# Mutating a nanobody against a YCII-related protein

Target, a YCII-related domain-containing protein from Alphaproteobacteria: MIQLIYLQPGERMPHLSDDEPWLTVEASADGRFLGSGYGFKPSGEGVLYVSLPESDVSIEAALAAATEWAGEQGVPHIWVRTSPD

Starting nanobody: QVQLVESGGGLVQPGGSLRLSCAASGFTFSDYDMNWVRQPPGKGLEWVSDISADDGTTTYADSVEGRFTIIRDNDKKMVYLQMTSLKTEDTAVYYCARGSTKGSRPGGYVYLDYEGQGTQVTVSS

A model of the two together, with the target as the first chain:
């Protein structure tokens, strides 16, 4: 079960170790919702998540894409920032 | 071993131009989609552009379309990003990144399995 954790204004994501996957969806000043993250292939090598424009148009689209990737990579949390600050 | 090395970044005034280069080695370059992504100061990664291995089709983020051009040279194993009409919001570390060998992708994101160390672009007056 993938858990969404909404960051409050001024709140920071907890420190994660270098070998822990992570994924964020963050509001951009231009009104987009950008996803970025880091995970691991089944072989153990690193892999990046970077959202594409078709998912950046709304928080719902951004979270749908991020949730799909998180499920595949075994990432338990998506950190969500709905305000640029 | 897979290696991507970006170069060509620098300090430029708004309205200026730069061309970024990415030298690839250690894999069959022509089999992979290639991407540019960028990381603005204090922000996450933002996708910039993709060039398909299949037919050379290019796609761009709305924020750069019309200003940036991605180019690949399979013989030299190079990817370029020609940037024009640069704006202060283009300030970022730019990464060349290897995509997948498939034409299809999950909805709304790109899966990137190698990236270089990046090259800094600073747009400031």
């Amino acid at each position: 079960m993938i858990q969404l954790i909404y960051l409050q204004p001024g709140e920071r994501m907890p420190h994660l170790s270098d070998d822990e996957p992570w994924l964020t969806v963050e509001a951009s000043a231009d009104g987009r919702f950008l996803g970025s993250g880091y995970g691991f292939k089944p072989s153990g090598e690193g892999v990046l998540y970077v959202s594409l424009p078709e998912s950046d148009v709304s928080i719902e689209a951004a979270l749908a894409a991020a949730t799909e990737w998180a499920g595949e990579q075994g990432v338990p949390h998506i950190w969500v920032r709905t305000s640029p600050d | 071993q897979v290696q991507l090395v970006e170069s060509g970044g620098g300090l430029v005034q708004p309205g200026g131009s730069l061309r970024l280069s990415c030298a690839a080695s250690g894999f069959t370059f022509s089999d992979y989609d290639m991407n540019w992504v960028r990381q603005p100061p204090g922000k996450g990664l933002e996708w910039v552009s993709d060039i398909s291995a299949d037919d050379g089709t290019t796609t761009y983020a709305d924020s750069v379309e019309g200003r940036f051009t991605i180019i690949r040279d399979n013989d030299k194993k190079m990817v370029y990003l020609q940037m024009t009409s640069l704006k202060t919001e283009d300030t970022a570390v730019y990464y060349c990144a290897r995509g997948s060998t498939k034409g299809s992708r999950p909805g709304g994101y790109v899966y990137l399995d190698y990236e270089g160390q990046g090259t800094q672009v600073t747009v400031s007056s």

The site comprises a target strand running through Leu48 and Val50, the loop residue Leu52, and a helix bearing Glu68, Trp69, Glu72 and Gln73. In the binder's third antigen-binding loop, CDR3, Gly108, Val110 and Leu112 pair backbone to backbone with target Leu52, Val50 and Leu48, respectively. The binder's framework packs alongside.

Numbering is sequential along each chain, rather than by an antibody scheme. Residues from 100 upward are the binder's; lower numbers are the target's unless marked otherwise. All structures and binding changes are computed from modelled interfaces, not measured. Each variant is made from and compared with the best design so far, the parent.

## Variant 1

Does Pro106 to Ser improve the predicted fit to the target?

Result: No, predicted binding is about the same. Both residues only graze target Glu68, so serine's hydroxyl finds no clear use here. The parent stays.

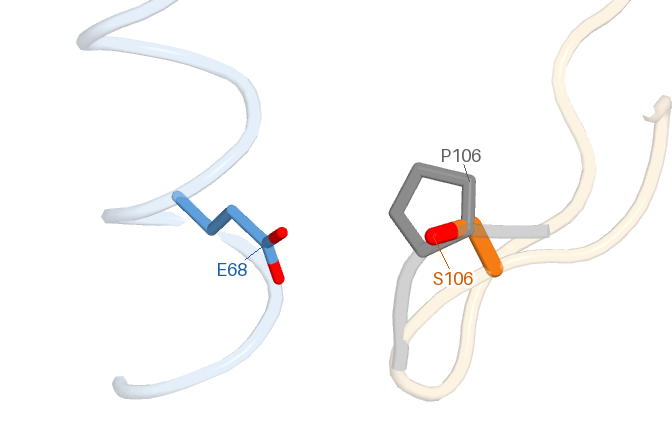
Pro106 to Ser near target Glu68, with the old side chain gray, the new one orange and target residues blue. Only one of the repeated predictions is pictured each time, with dashes for its possible hydrogen bonds; the description keeps to bonds found in a majority of the models.

## Variant 2

Suppose Leu112 to His and Tyr114 to Lys are introduced. What happens to binding?

Result: It is predicted to weaken. His112 keeps leucine's backbone bond and packing with target Leu48. Lys114 trades tyrosine's hydrogen bond to Glu45 for packing against Tyr38, and packing fades elsewhere at Ala65, Val50 and Lys41. Either mutation could be responsible, and neither is kept.

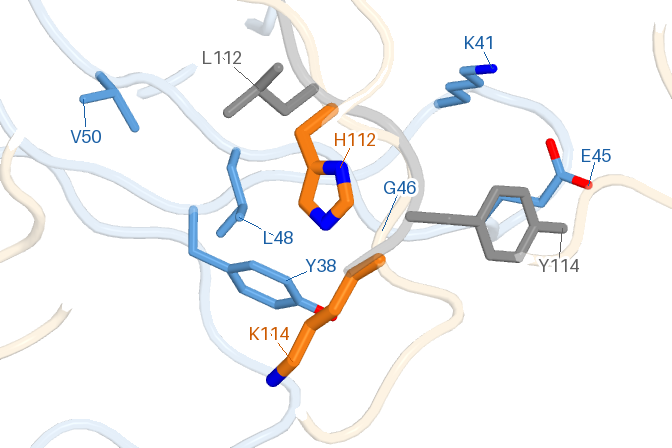
Leu112 to His and Tyr114 to Lys, with target Tyr38, Glu45 and Leu48.

## Variant 3

In what direction, if any, does Gly108 to Ile move binding?

Result: Upward, in the model. Isoleucine preserves the backbone bonds to target Leu52 and Ser55 and rests against Glu54, which also gains a backbone bond from Gly107. Tyr109 switches its hydrogen bond from Glu72 to Glu68. The added contact may outweigh packing lost at Ala65 and Lys41. This becomes the parent.

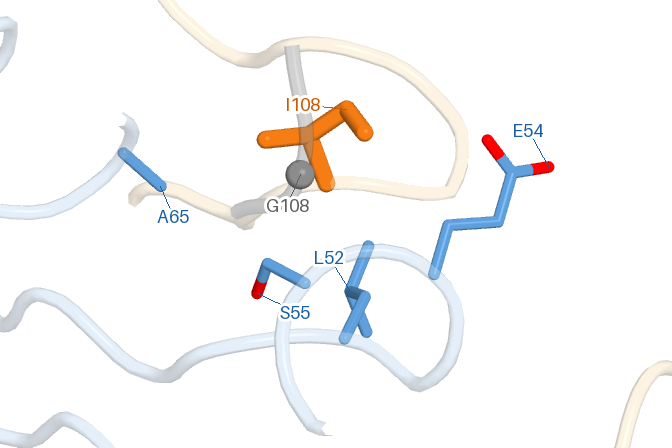
Gly108 to Ile, with target Leu52, Glu54 and Ser55.

## Variant 4

Do Leu112 to Tyr and Asp113 to Asn push predicted affinity up or down?

Result: Far down. In the parent, Leu112 lies against target Leu48 and Val50, and Asp113 brushes Lys41. The variant cannot be placed reliably, so its contacts are unknown. A bulky ring might crowd the strand, and neutral asparagine might weaken attraction to Lys41. Both are dropped.

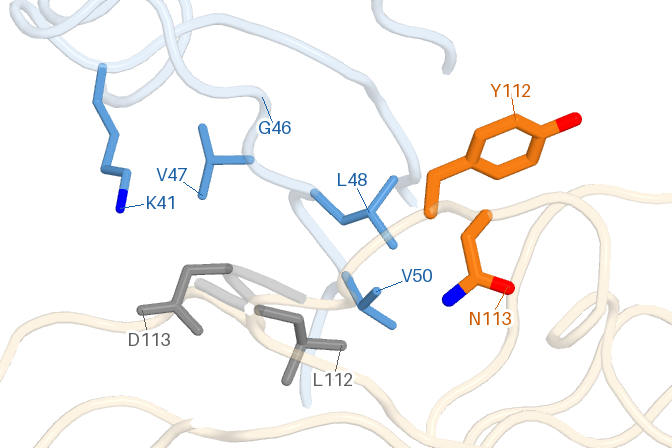
Leu112 to Tyr and Asp113 to Asn laid onto the parent's pose, with target Lys41, Leu48 and Val50.

## Variant 5

With Gly107 to Ala, Ile108 to Val and Tyr114 to Arg, does binding match, exceed or fall short of the parent's?

Result: It is predicted to fall far short. Ala107 loses the backbone bond to target Glu54, Val108 loses those to Leu52 and Ser55, and Arg114 gives up the hydrogen bond to Glu45. The salt bridge from Arg105 to Glu68 also goes. The loop may need glycine's flexibility at 107, though no mutation is isolated. The parent stays.

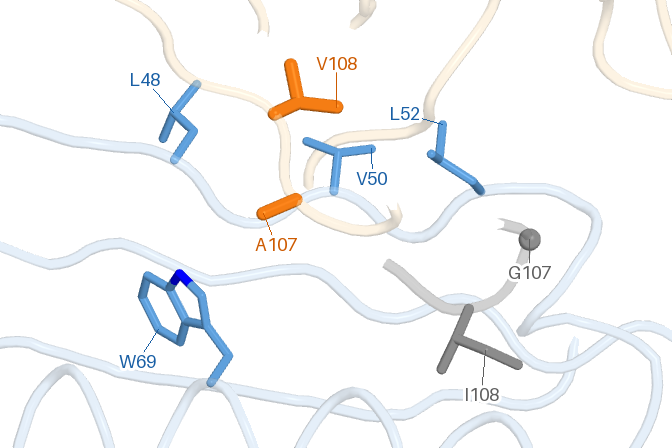
Ile108 to Val and Gly107 to Ala, with the parent laid onto the new pose near target Val50 and Leu52.

## Variant 6

Should Arg105 to Tyr with Val110 to Tyr be considered a gain-of-binding variant?

Result: No, predicted binding drops sharply. Tyr105 cannot replace arginine's salt bridge to target Glu68. Tyr110 keeps valine's contacts, but binder Val37 and Trp47 lose their packing against Val50 and Leu52, respectively, suggesting that the large ring displaces the framework. Gly107's bond to Glu54 also disappears. Neither mutation is kept.

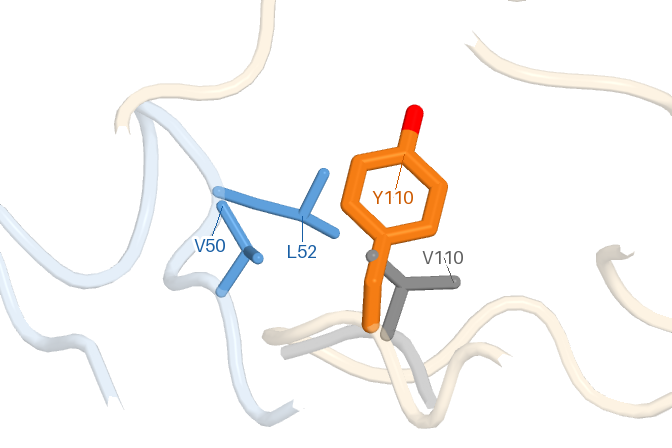
Val110 to Tyr, with target Val50 and Leu52.

## Variant 7

Do Arg105 to Glu, Ile108 to Gly and Tyr111 to Glu improve the predicted fit?

Result: Yes, modelled binding improves. Like tyrosine, Glu111 packs against target Val47 and Trp69 and hydrogen-bonds to Trp69 and Gln73, whose NH groups suit a carboxylate. The restored Gly108 bonds through its backbone to Glu54 as well as Leu52 and Ser55, while Gly107 releases Glu54. Tyr109's hydrogen bond returns to Glu72, and Glu105 forfeits the salt bridge to Glu68. These exchanges do not clearly explain the gain. All three mutations carry forward.

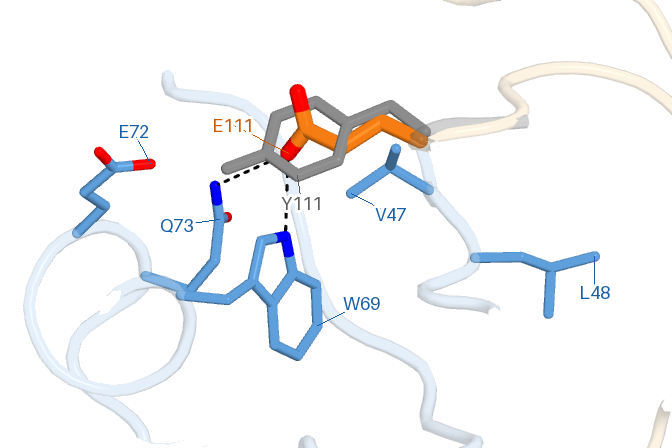
Tyr111 to Glu, with target Val47, Trp69 and Gln73.

## Variant 8

Suppose the binder receives Tyr109 to Leu and Leu112 to Lys. How does binding respond?

Result: It is expected to weaken greatly. The parent's Tyr109 packs against target Tyr49 and Trp69 and hydrogen-bonds to Glu72, while Leu112 pairs with Leu48. The model finds no trustworthy pose for the variant. Removing the ring and hydroxyl could be costly, as could placing a charge beside nonpolar Leu48. The parent stays.

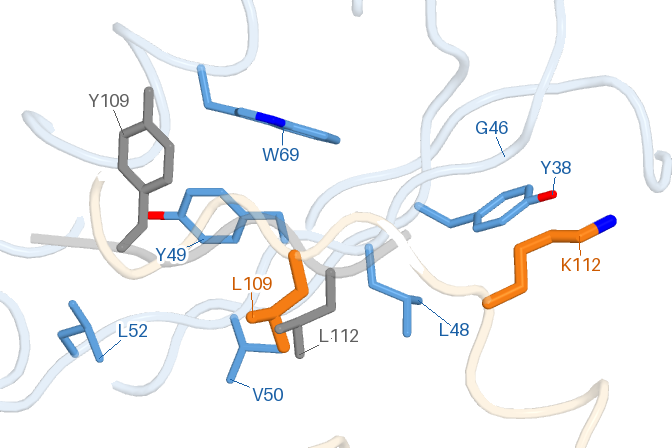
Tyr109 to Leu and Leu112 to Lys laid onto the parent's pose, with target Leu48, Tyr49 and Trp69.

## Variant 9

Which way, if any, do Gly107 to Tyr, Gly108 to Phe and Leu112 to Ile move binding?

Result: Downward, by prediction. Tyr107 gains packing against target Ala61, Ala64 and Ala65, and Ile112 against Leu48. However, Phe108 loses the backbone bonds to Leu52, Glu54 and Ser55, and Val110 stops packing against Val50. The added nonpolar contact apparently cannot repay those losses. None is kept.

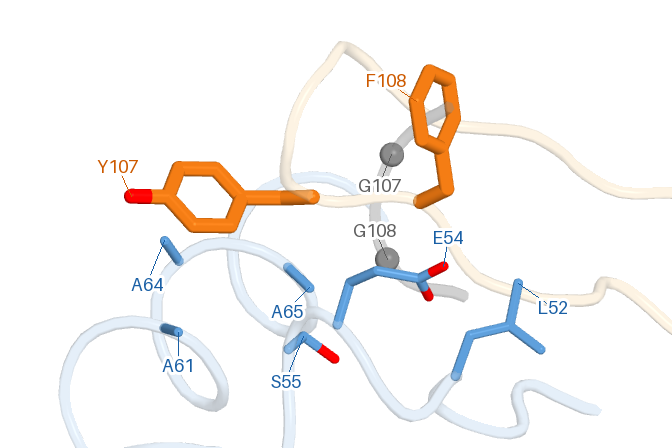
Gly108 to Phe and Gly107 to Tyr, with target Leu52, Ser55, Ala61, Ala64 and Ala65.

## Variant 10

Would you expect Gly107 to Lys, Tyr109 to His and Tyr114 to Arg to raise or lower affinity?

Result: Computed affinity goes down. His109 still packs against target Tyr49 and Trp69 but loses the hydrogen bond to Glu72, perhaps because it is shorter. Lys107 finds no steady partner despite nearby glutamates. Arg114 settles against Leu48, while Glu115 loses that contact. The parent stays.

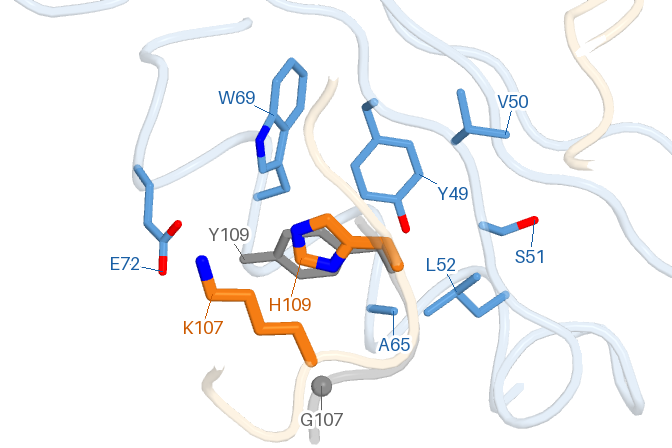
Tyr109 to His and Gly107 to Lys, with target Tyr49, Trp69 and Glu72.

## Variant 11

Does a variant with Thr101 to Gly and Pro106 to Ser retain, exceed or fall short of the parent's binding?

Result: It is predicted to exceed it. Where proline only skims target Glu54, Ser106 hydrogen-bonds to Glu68 through both backbone and side chain. Glu68 also gains a backbone bond from Glu105 and packing from Tyr109. Lys102 forms a salt bridge with Glu72, although Glu111 loses its packing against Trp69.

Position 101 has no steady target contact before or after. Since Ser106 is neutral in variant 1, a flexible Gly101 or the mutations inherited from variant 7 may help the loop reach the helix. Both mutations carry forward.

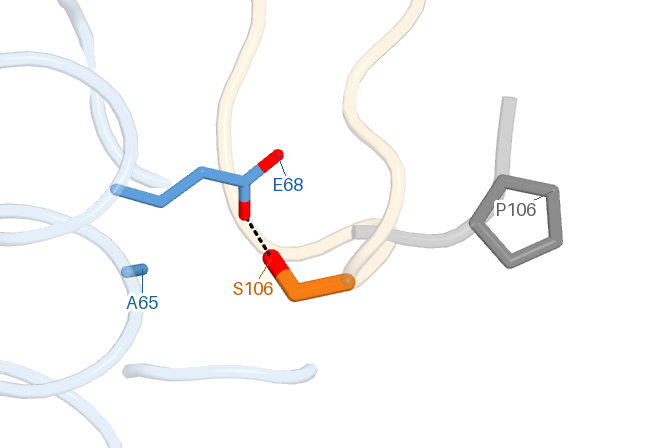
Pro106 to Ser, with the parent laid onto the new pose near target Ala65 and Glu68.

## Variant 12

Do Val110 to Ala, Glu111 to Arg and Tyr114 to Thr make a gain-of-binding variant?

Result: No, it loses predicted binding. Arg111 trades hydrogen bonds to target Trp69 and Gln73 for a salt bridge with Glu72, possibly displacing Lys102, whose bridge disappears. The backbone bonds to Glu68 go too. Ala110 loses packing against Val50, and Thr114 contacts Leu48 instead of Glu45. The parent stays.

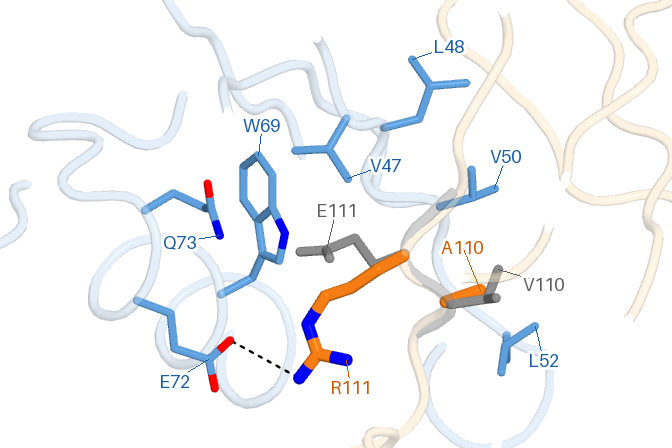
Glu111 to Arg and Val110 to Ala, with target Val50, Trp69, Glu72 and Gln73.

## Variant 13

Does Lys102 to Asn improve complementarity with the target?

Result: No, computed binding is essentially unchanged. The salt bridge to target Glu72 is lost, while Ser104 gains a hydrogen bond to Glu68. The bridge may contribute little, or the new bond may compensate. The parent keeps Lys102.

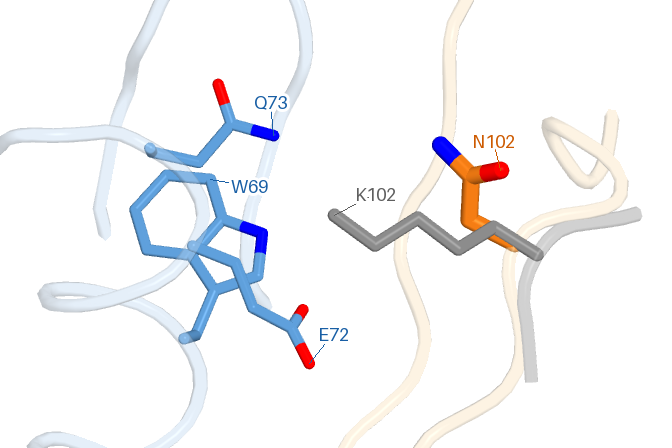
Lys102 to Asn, with target Trp69, Glu72 and Gln73.

## Variant 14

Suppose Val110 to Ala is introduced alone. What happens to binding?

Result: Little change is predicted. Alanine loses packing against target Val50 but keeps the backbone bond and the Leu52 contact. Binder Trp47 now reaches Val50 and binder Leu45 engages Ser36, perhaps compensating. This points to positions 111 or 114 for the loss in variant 12. The parent keeps Val110.

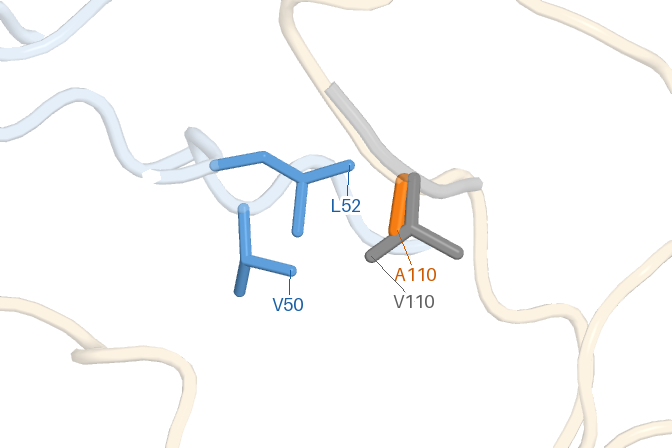
Val110 to Ala, with target Val50 and Leu52.

## Variant 15

In what direction, if any, do Ser100 to Pro, Gly101 to Glu and Ser106 to Pro move binding?

Result: Steeply downward, in the model. Proline has neither a hydroxyl nor a backbone NH, and Pro106 exchanges serine's bonds to target Glu68 for packing against Leu52. Glu105's bond to Glu68 and Lys102's salt bridge vanish, and Glu111 sits near the like-charged Glu72. Positions 100 and 101 still lack steady target contacts but could alter the loop's shape. None is kept.

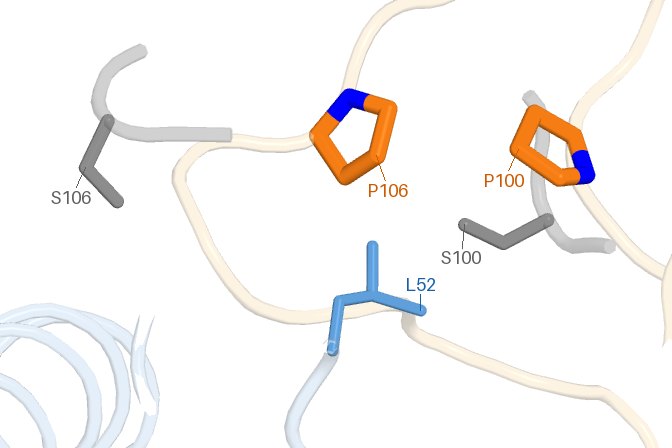
Ser106 to Pro and Ser100 to Pro, with the parent laid onto the new pose near target Leu52.

## Variant 16

In your view, do Glu111 to His and Tyr114 to Glu push affinity up or down?

Result: Predicted affinity falls a long way. His111 makes only glancing contacts, losing the hydrogen bonds to target Trp69 and Gln73. Glu114 loses the bond to Glu45, plausibly through charge repulsion, and lies against Tyr38 and Leu48. The two effects cannot be separated. The parent stays.

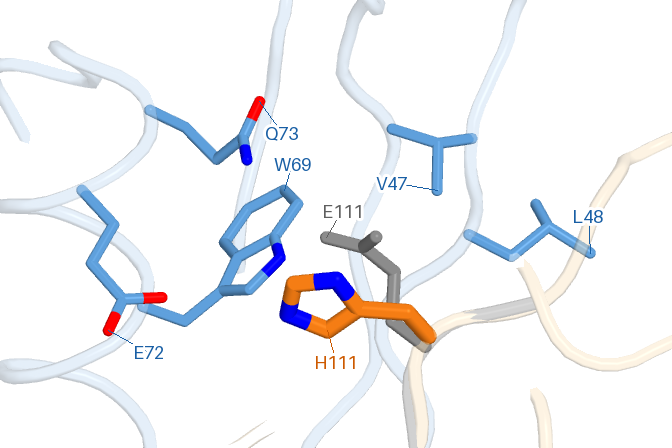
Glu111 to His, with target Val47, Trp69 and Gln73.

## Variant 17

With Gly107 to Arg, Tyr109 to Pro and Glu111 to Asp, does binding match, exceed or fall short of the parent's?

Result: Modelled binding falls far short. The pose shifts, and Arg107 only grazes target Glu54. Pro109 still touches Tyr49 and Trp69 but loses the bond to Glu72. Asp111 keeps its Val47 contact yet may be too short to bond to Trp69 and Gln73. Lys102's salt bridge and the backbone bonds to Glu68 also disappear. None is kept.

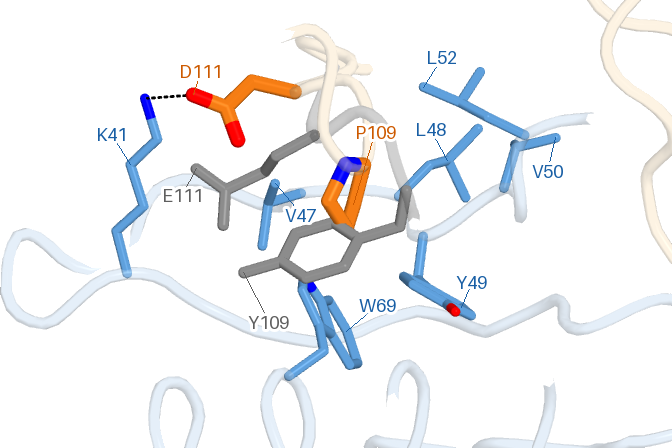
Tyr109 to Pro and Glu111 to Asp, with target Val47, Tyr49 and Trp69.

## The final design and what the target wants

The best design is variant 11, predicted to bind far better than the start. It carries Thr101 to Gly, Arg105 to Glu, Pro106 to Ser and Tyr111 to Glu.

Final nanobody: QVQLVESGGGLVQPGGSLRLSCAASGFTFSDYDMNWVRQPPGKGLEWVSDISADDGTTTYADSVEGRFTIIRDNDKKMVYLQMTSLKTEDTAVYYCARGSGKGSESGGYVELDYEGQGTQVTVSS

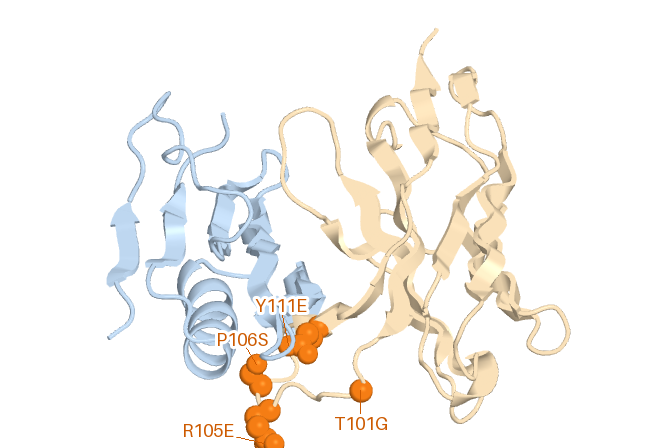
The final complex, with the target pale blue, the binder pale orange and side chains that differ from the start as orange spheres.

The predictions favor a CDR3 whose backbone at 108, 110 and 112 pairs with target Leu52, Val50 and Leu48, with binder Val37, Leu45 and Trp47 covering that nonpolar patch. Glycine or isoleucine suits 108, and a small nonpolar side chain, valine or alanine, suits 110.

Toward the helix, they favor hydrogen-bonding side chains of suitable reach: Ser106 for Glu68 in the final loop context, Tyr109 for Glu72 with its ring against Tyr49 and Trp69, and Glu111 for Trp69 and Gln73. Gly107, Leu112 and Tyr114 appear worth keeping, though their replacements are only tested alongside other mutations.

With the same caution, the predictions disfavor aromatic bulk at 107, 108, 110 or 112, shorter side chains at 109, and histidine, aspartate or arginine at 111. Although the site is rich in glutamate, no variant that introduces lysine or arginine improves predicted binding.